# Reshaping a nanobody against a PqqD family protein

A glutamate on a helix of the target lay at the heart of this site, where the binder's CDR2 and CDR3 loops converged. The target was a PqqD family protein from Erythrobacteraceae, and the binder was a nanobody of 118 residues. All structures and effects on binding were a prediction model's presumably reasonable guesses, and none was measured.

Target sequence: MTQAKEMQQIFAPADDVLMSDAGELKVLMSMQQGHFVELNATGRAIWERLDGMATLAAIAADLQDVYDIPPEQCEAEVLEFVGNLREHRLVEPRD

Starting design: EVQLQASGGGLVQPGGSLRLSCAASGITVSSYAMSWYRQAPGKQREVVATIYTSGTILYQDSVEGRFTISRDMAKNTVYLQMNSLKPEDTAVYFCNAHNIGIADYDYWGQGTQVTVSS

Structure prediction before any mutation:
């Protein structure tokens, strides 16, 4: 499976996710799963762009410009983060 | 409790090889982005290699072609095979596990000294 095909996917927050700010951290809670995760600065930057419209590739391209991150690293980390959120059922794919 | 036990450092001549090991407990290495970092005296800590959960591997330019990161799921261990060692590779090497984007899931092992000297 190629990373390029995965980067064309589009994701949005799951319908049952609650979001809260805890100081500088963003906390996501799955109402159905009953657990939460705290996002660090990297996670917040990606999460804010998961709007159900942008591909992961588009998100990575924007982040590369904003944070001056090498393209390969940025793409790998965007994909990794979305995978982590998907394991916690905090995001869902969109077509 | 999460523990990362780094080992395998030592003194080696230029051109030699070493294999570093990072045995993990309290986490499964395939569920985290696993990295090796190094820090030379008076220098900032720098990432050397990362293996992501997907299996994607990235290397620092200066070590690509000489170092190989790998993981053994059965032993829950991450390795760094270091070949063609140079004096500039001298540093304390650290194993790191982190969950990209998630706070409080960044674990560090104790360092292991690698010294490359004639």
């Amino acid at each position: 499976m190629t990373q390029a095909k995965e980067m064309q996917q589009i994701f949005a927050p799951a319908d049952d996710v609650l979001m809260s700010d805890a100081g500088e951290l963003k906390v996501l809670m799955s109402m159905q799963q009953g657990h939460f995760v705290e996002l660090n600065a990297t996670g917040r930057a990606i999460w804010e762009r998961l709007d159900g419209m942008a591909t992961l590739a588009a998100i990575a391209a924007d982040l590369q410009d904003v944070y001056d991150i090498p393209p390969e690293q940025c793409e790998a980390e965007v994909l990794e983060f979305v995978g982590n959120l998907r394991e916690h059922r905090l995001v869902e794919p969109r077509d | 409790e999460v523990q990362l036990q780094a080992s395998g450092g030592g003194l080696v001549q230029p051109g030699g090889s070493l294999r570093l090991s990072c045995a993990a407990s309290g986490i499964t290495v395939s569920s985290y982005a696993m990295s090796w970092y190094r820090q030379a005296p008076g220098k900032q800590r720098e990432v050397v290699a990362t293996i992501y959960t997907s299996g994607t591997i990235l290397y620092q330019d200066s070590v690509e072609g000489r170092f190989t990161i790998s993981r053994d799921m059965a032993k829950n261990t991450v390795y760094l095979q270091m070949n063609s060692l140079k004096p500039e590779d001298t540093a304390v090497y650290f194993c790191n596990a982190h969950n990209i984007g998630i706070a409080d899931y960044d674990y560090w092992g104790q360092g292991t000294q690698v010294t490359v000297s004639s």

Numbering ran sequentially along each chain, with no antibody scheme. The central glutamate was target E80, against which binder Y52, T53 and I100 all packed. Further along CDR3, binder G101 and A103 paired their backbones with those of target N40 and E38. Each variant carried substitutions in the binder and was compared with the reference, the best design up to that point.

## T53->I + A103->L

The T53->I + A103->L variant was set against the starting design, and its predicted binding was far inferior. Binder T53 had hydrogen-bonded to target E80, while A103 in CDR3 had rested against target E38. Isoleucine removed a hydroxyl and leucine added bulk beside paired backbones. The variant could not be placed reliably on the target, and either change might have been responsible.

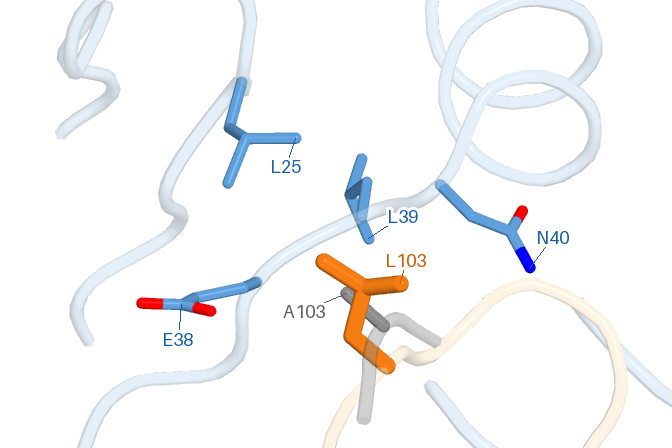
A103->L, with the old side chain in gray, the new one in orange, and target L25, E38, L39 and N40 in blue. The close-ups each come from a single predicted structure, whose polar contacts are dashed; the text counts only contacts that most of the models share.

## T56->I

Relative to the reference, T56->I was predicted to bind about the same. Threonine at this CDR2 position only grazed target Q3, whereas the more hydrophobic isoleucine packed against target Q3 and A76. The added contact brought no evident advantage, and the starting design remained the reference.

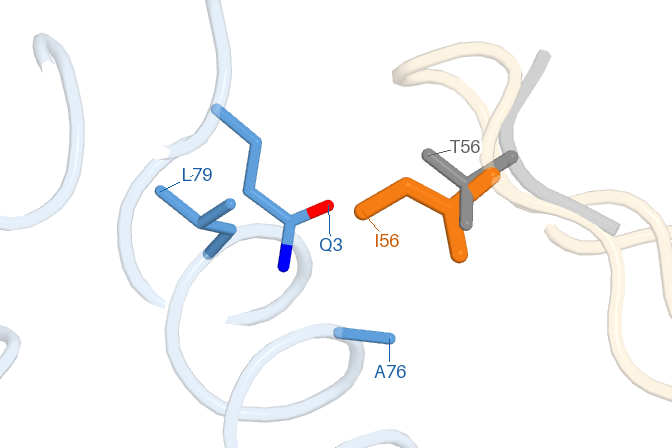
T56->I beside target Q3, A76 and L79.

## G101->L

With G101->L, predicted affinity for the target decreased sharply. The glycine had formed a main-chain hydrogen bond with target N40, and its replacement left no dependable pose. Lacking a side chain, glycine can approach another backbone closely and adopt angles that are costly for other residues. CDR3 may have needed either property here.

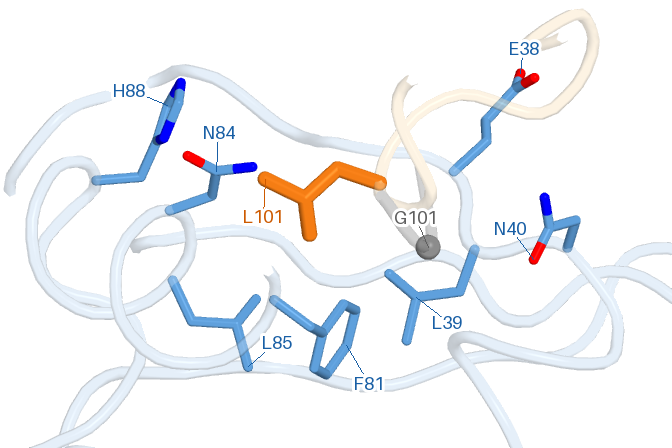
G101->L among target E38, L39, N40, F81 and N84.

## A33->L + L58->G

The modelled affinity conferred by A33->L + L58->G trailed that of the reference by a wide margin. A33 in CDR1 had lightly touched target E80, and L58 in CDR2 had lain against target E72 and Q73. No trustworthy complex emerged. Crowding at the first position and lost packing at the second were both plausible, but could not be separated.

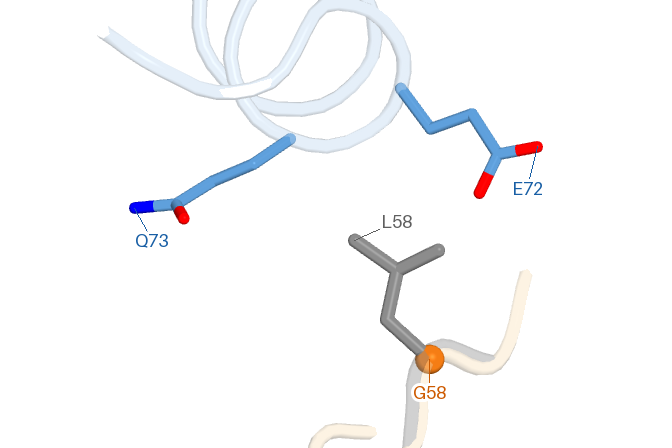
L58->G near target E72 and Q73, with the variant laid onto the earlier pose.

## S54->T

The binder with S54->T matched the reference in predicted binding. Serine and threonine alike only brushed target E80 from this CDR2 position. The substitution preserved the hydroxyl and added a methyl group that apparently found little to do, and it was not kept at this step.

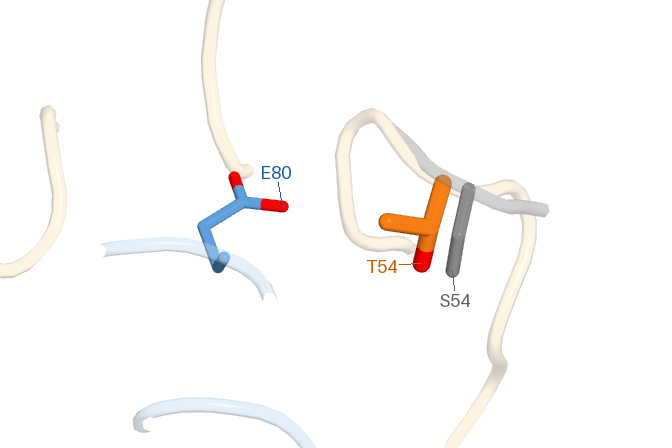
S54->T next to target E80.

## Y52->S + D104->Y

Y52->S + D104->Y gave a far worse predicted binder. Binder Y52 had lain across target A76, E77 and E80 and hydrogen-bonded to E77, a span that serine could not cover. Replacing binder D104 removed a negative charge near target E38, which might have eased repulsion. Any such benefit was hidden, since the variant's placement became uncertain.

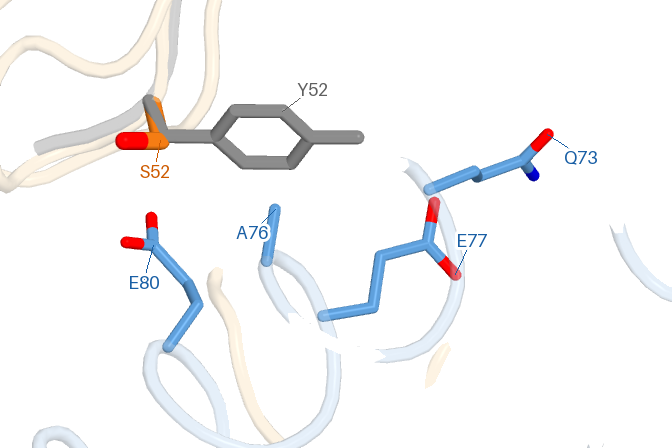
Y52->S superimposed on the earlier pose, with target Q73, A76, E77 and E80.

## I100->V + G101->S

When I100->V + G101->S was set against the reference, its computed binding was far inferior. Binder I100 had packed against target E77 and E80, with a backbone hydrogen bond to target N84, while G101 had paired with target N40. The variant had no convincing pose. The earlier leucine result cast suspicion on losing the glycine, although this pair could not isolate it.

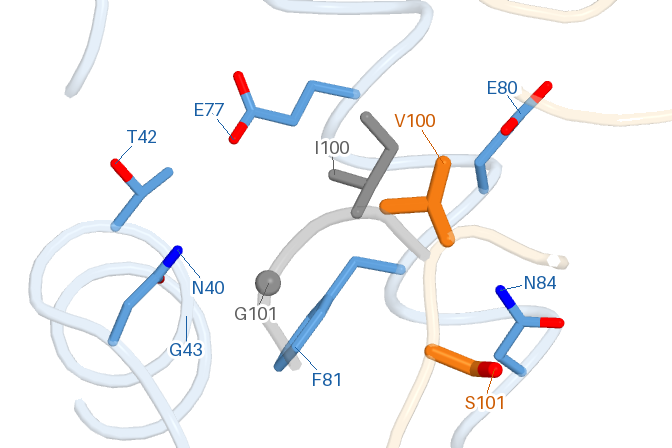
I100->V + G101->S near target N40, E77, E80, F81 and N84.

## T53->Y

Relative to the reference, T53->Y was expected to bind worse. The threonine had both packed against and hydrogen-bonded to target E80, whereas the tyrosine variant could not be positioned with confidence. Tyrosine also offers a hydroxyl, but at the far end of a rigid ring, which probably could not reproduce that close interaction.

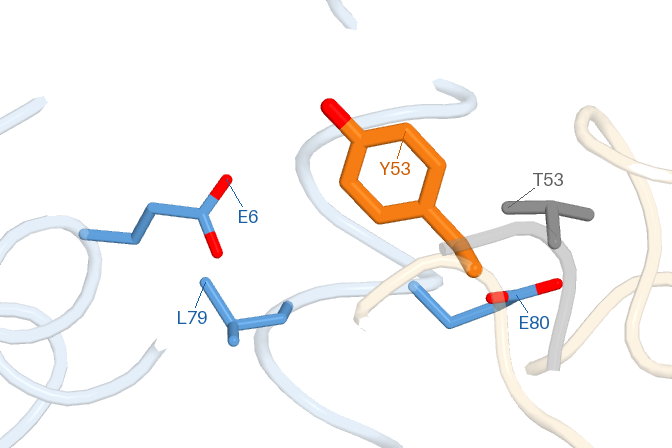
T53->Y with target E6, L79 and E80.

## Y52->L

With Y52->L, modelled affinity fell steeply. The tyrosine's contacts with target A76, E77 and E80 gave way to an unresolved binding mode. Leucine retained hydrophobic bulk but lacked both the flat ring and a hydroxyl to offer target E77, suggesting that hydrophobicity alone was insufficient on this helix face.

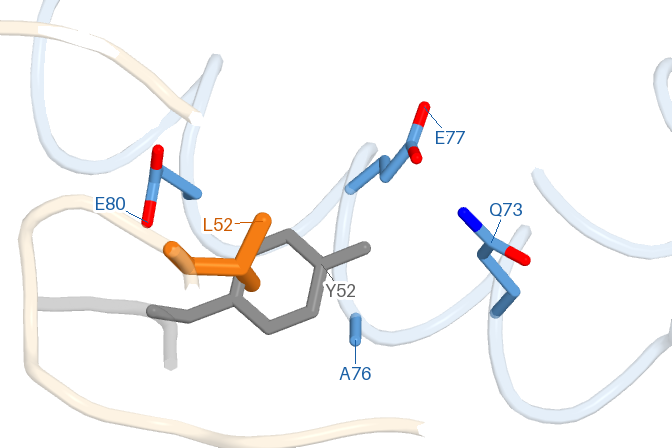
Y52->L facing target Q73, A76, E77 and E80.

## Y52->S

The predicted affinity conferred by Y52->S alone fell far behind that of the reference. Again no reliable pose appeared, so this substitution was damaging even without D104->Y. Serine kept a hydroxyl but was presumably too short to reach target E77 or cover A76 and E80. Together with leucine, it implied that the position needed tyrosine's combination of surface, reach and polarity.

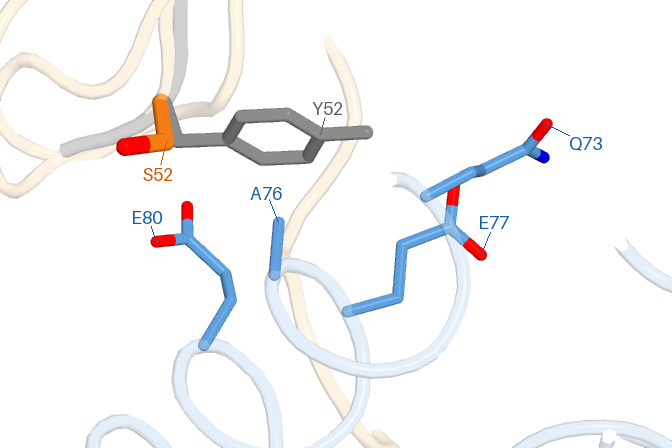
Y52->S laid onto the earlier pose, beside target Q73, A76, E77 and E80.

## A33->R + S54->N

The binder with A33->R + S54->N greatly underperformed the reference in the prediction. Both original residues had made only glancing contact with target E80. Arginine might seem suited to such an acidic surface, yet no credible complex formed. Its length may have been hard to house at this CDR1 position, but the contacts did not reveal which substitution did the harm.

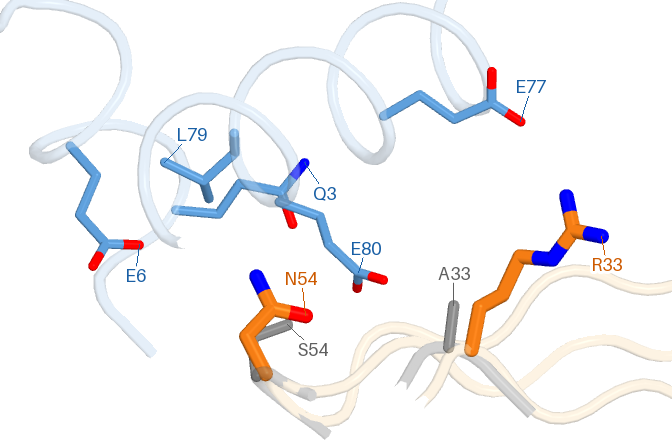
A33->R + S54->N with target Q3, E6, E77, L79 and E80.

## T56->I + N99->L

T56->I + N99->L made a better predicted binder, which became the new reference. Binder I56 again packed against target Q3 and A76, where threonine had hardly reached Q3. In CDR3, L99 exchanged the asparagine's hydrogen bond to target N84 for packing against the same residue.

Because T56->I alone had been neutral, the gain probably required N99->L, either by itself or in concert with the isoleucine. An interface hydrogen bond must compete with water, so a well-fitted nonpolar contact can be worth more.

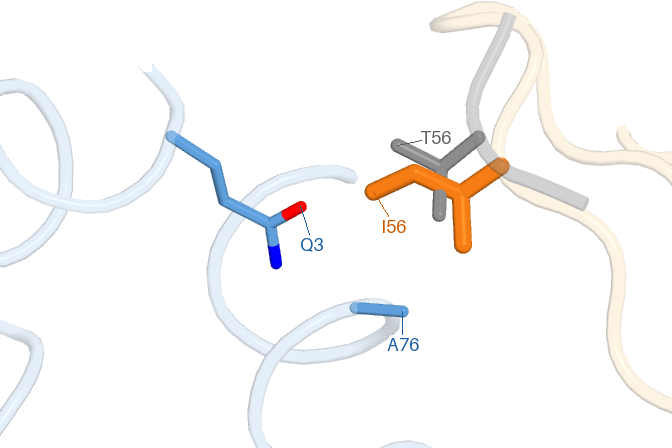
T56->I against target Q3 and A76.

## S54->T + I100->V

The S54->T + I100->V variant was compared with the new reference, and its predicted binding was superior. Binder T54 now rested on target L79, whereas serine had only skimmed target E80. Binder V100 preserved the packing against target E77 and E80 and the backbone bond to N84, and it also reached target F81. The shorter side chain may have let the loop settle closer.

Neither substitution was tested alone in this background, and both were carried forward. Valine's acceptance here also pointed toward G101->S as the liability in the earlier pair.

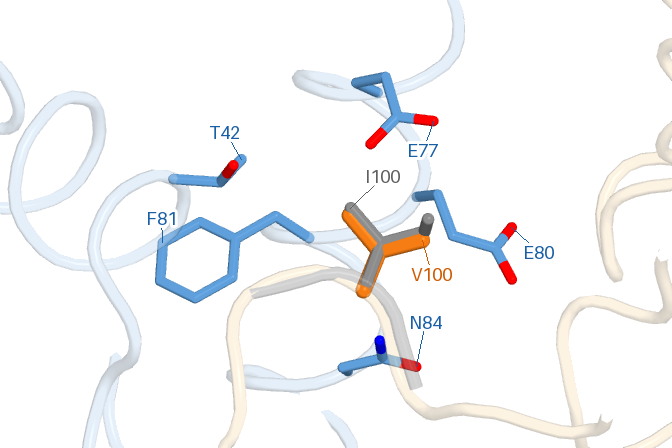
I100->V among target T42, E77, E80, F81 and N84.

## T53->E

Relative to the reference, T53->E was predicted to bind worse. The backbone hydrogen bond to target E80 survived, and binder T54 gained one as well, but the side-chain bond and packing of T53 were lost. The new carboxylate sat close to target E80 and E87, making charge repulsion a likely contributor.

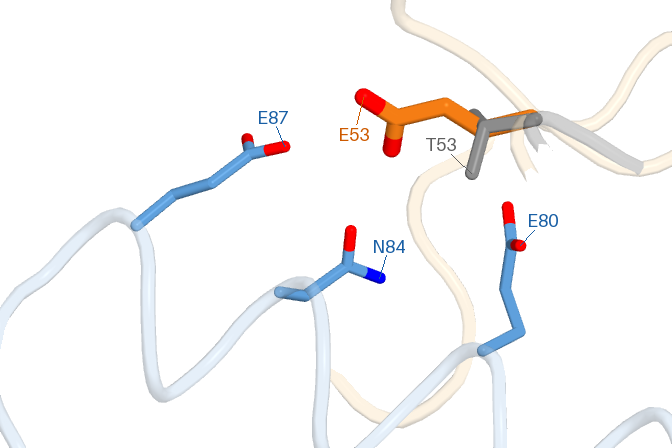
T53->E near target E80, N84 and E87.

## I102->Y

With I102->Y, computed affinity for the target increased. Isoleucine at this CDR3 position had packed only against target V37. Tyrosine kept that contact and extended to target F81, N84 and H88, hydrogen-bonding to H88 and to the backbone of N84, while its own backbone bonded to target N40. Elsewhere, binder A103 gained packing against target N40, and binder T54 lost its contact with target L79.

A ring with a polar tip apparently suited this patch, which offered both nonpolar surface and hydrogen-bond partners. The variant became the reference.

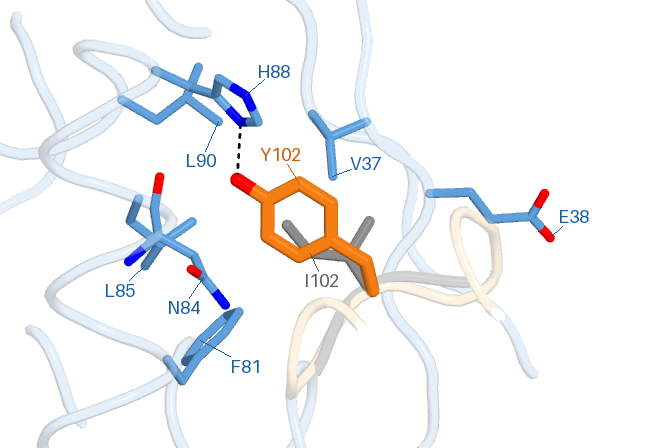
I102->Y among target V37, F81, N84, L85, H88 and L90.

## G101->D

The expected affinity conferred by G101->D trailed that of the reference. The binder adopted a different pose, in which the backbone bond from this position to target N40 was gone and the aspartate merely grazed target Q3 and A76. Nonpolar, small polar and acidic replacements had now all appeared in poorer variants, suggesting that the original arrangement had little tolerance for any side chain here.

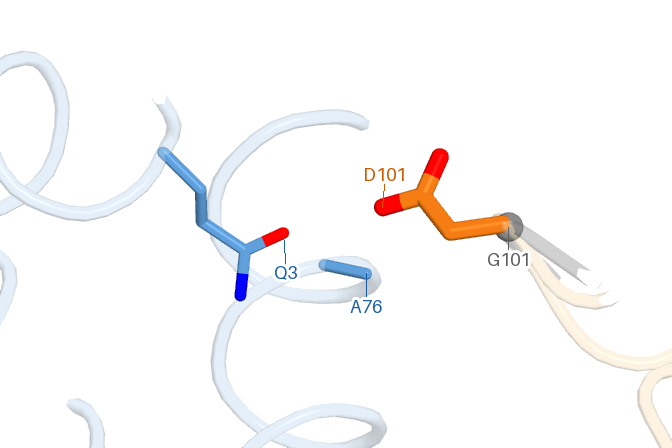
G101->D near target Q3 and A76, with the old binder laid onto the new pose.

## T53->N + V100->G

The binder with T53->N + V100->G fell far short of the reference in modelled binding. Binder N53 retained the backbone bond and packing with target E80, but its side chain bonded to target N84 instead. Binder G100 scarcely reached target E80 and F81, losing valine's packing and its backbone bond to N84.

The changes spread: binder L99 and A103 lost packing against target N84 and N40, respectively, while binder T54 and A103 gained it against target E80 and L25. Removing valine plausibly left a gap and loosened CDR3, though the asparagine's share remained unknown.

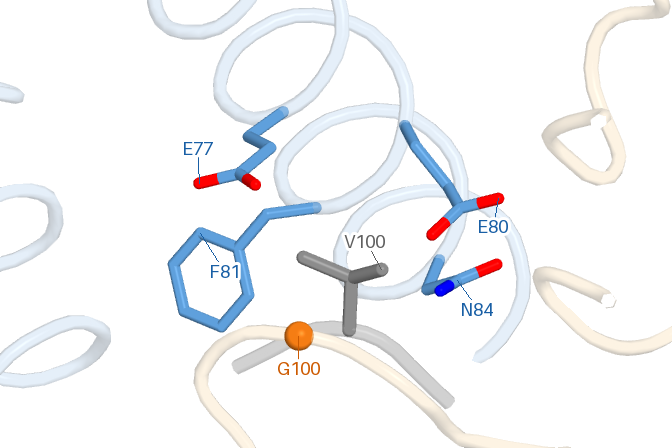
V100->G beside target E77, E80, F81 and N84.

## T53->R

T53->R brought essentially no change in predicted binding. Arginine kept the backbone hydrogen bond to target E80, formed a salt bridge with that residue, bonded to its main chain and packed against target G83. The position could therefore accept a long, flexible side chain of complementary charge. The cost of ordering and desolvating it may have offset the new contacts, and the reference kept threonine.

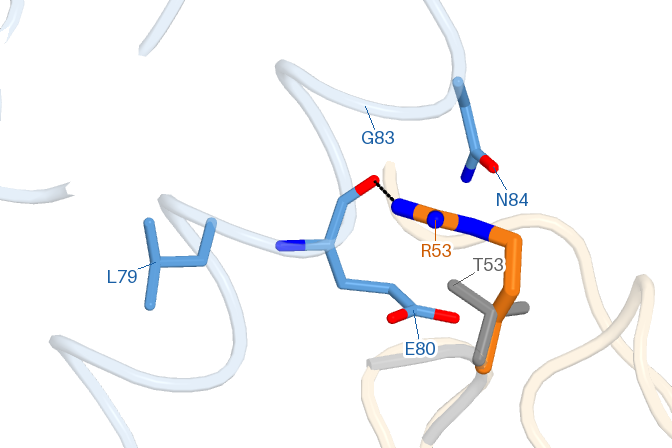
T53->R with target L79, E80, G83 and N84.

## L99->A

The L99->A variant was set against the reference, and its predicted binding was inferior. Leucine had packed against target N84, which alanine could hardly reach. Binder Y102 picked up a contact with target L39, evidently too little to compensate. This single substitution supported the inference that leucine's packing was useful in itself.

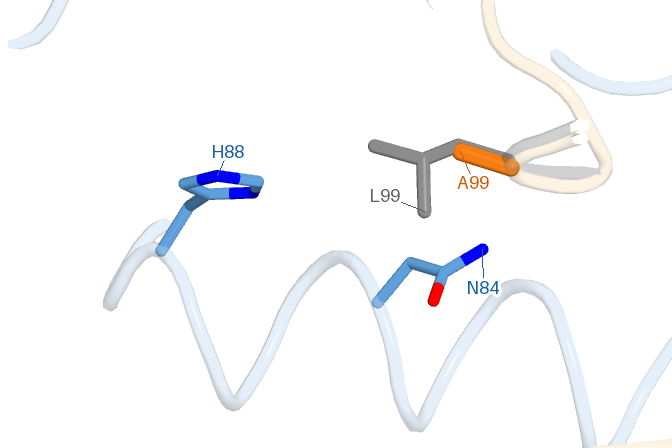
L99->A next to target N84 and H88.

## The final design

The best design overall carried S54->T + T56->I + N99->L + I100->V + I102->Y. It was predicted to bind far better than the starting design, and its interface was modelled with confidence.

Final sequence: EVQLQASGGGLVQPGGSLRLSCAASGITVSSYAMSWYRQAPGKQREVVATIYTTGIILYQDSVEGRFTISRDMAKNTVYLQMNSLKPEDTAVYFCNAHLVGYADYDYWGQGTQVTVSS

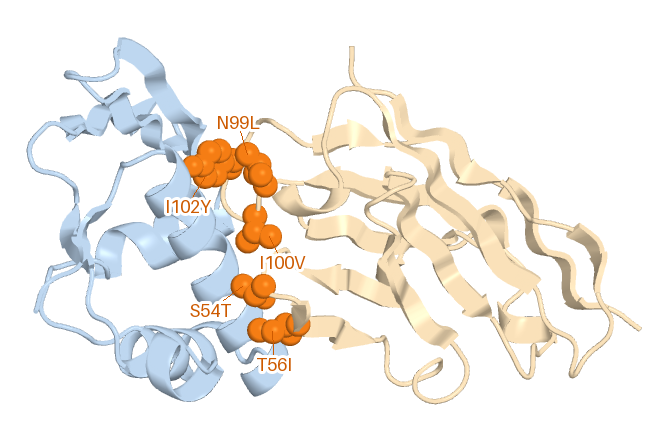
The whole final complex, with the target in pale blue, the binder in pale orange, and side chains that differ from the start as orange spheres.

## What this target wanted from a binder

Along the acidic target helix, the predictions favored tyrosine at binder position 52, covering target A76, E77 and E80 and bonding to E77. Binder position 53 called for a partner for target E80, with threonine and arginine serving about equally. Nonpolar binder I56 and L58 extended the contact to target Q3, A76, E72 and Q73, although neither was shown to help on its own.

In CDR3, the predictions favored leucine at 99 against target N84, a branched nonpolar residue such as valine at 100, and glycine at 101 for backbone pairing with target N40. Tyrosine was preferred at binder position 102, bridging target V37, F81, N84 and H88, while binder A103 maintained the backbone pairing with target E38.

The predictions argued against replacing binder Y52 or G101, placing an acid or a rigid ring at 53, or trimming L99. Large residues at binder position 33 and glycine at 58 or 100 also warranted caution, though these were tried only alongside other substitutions.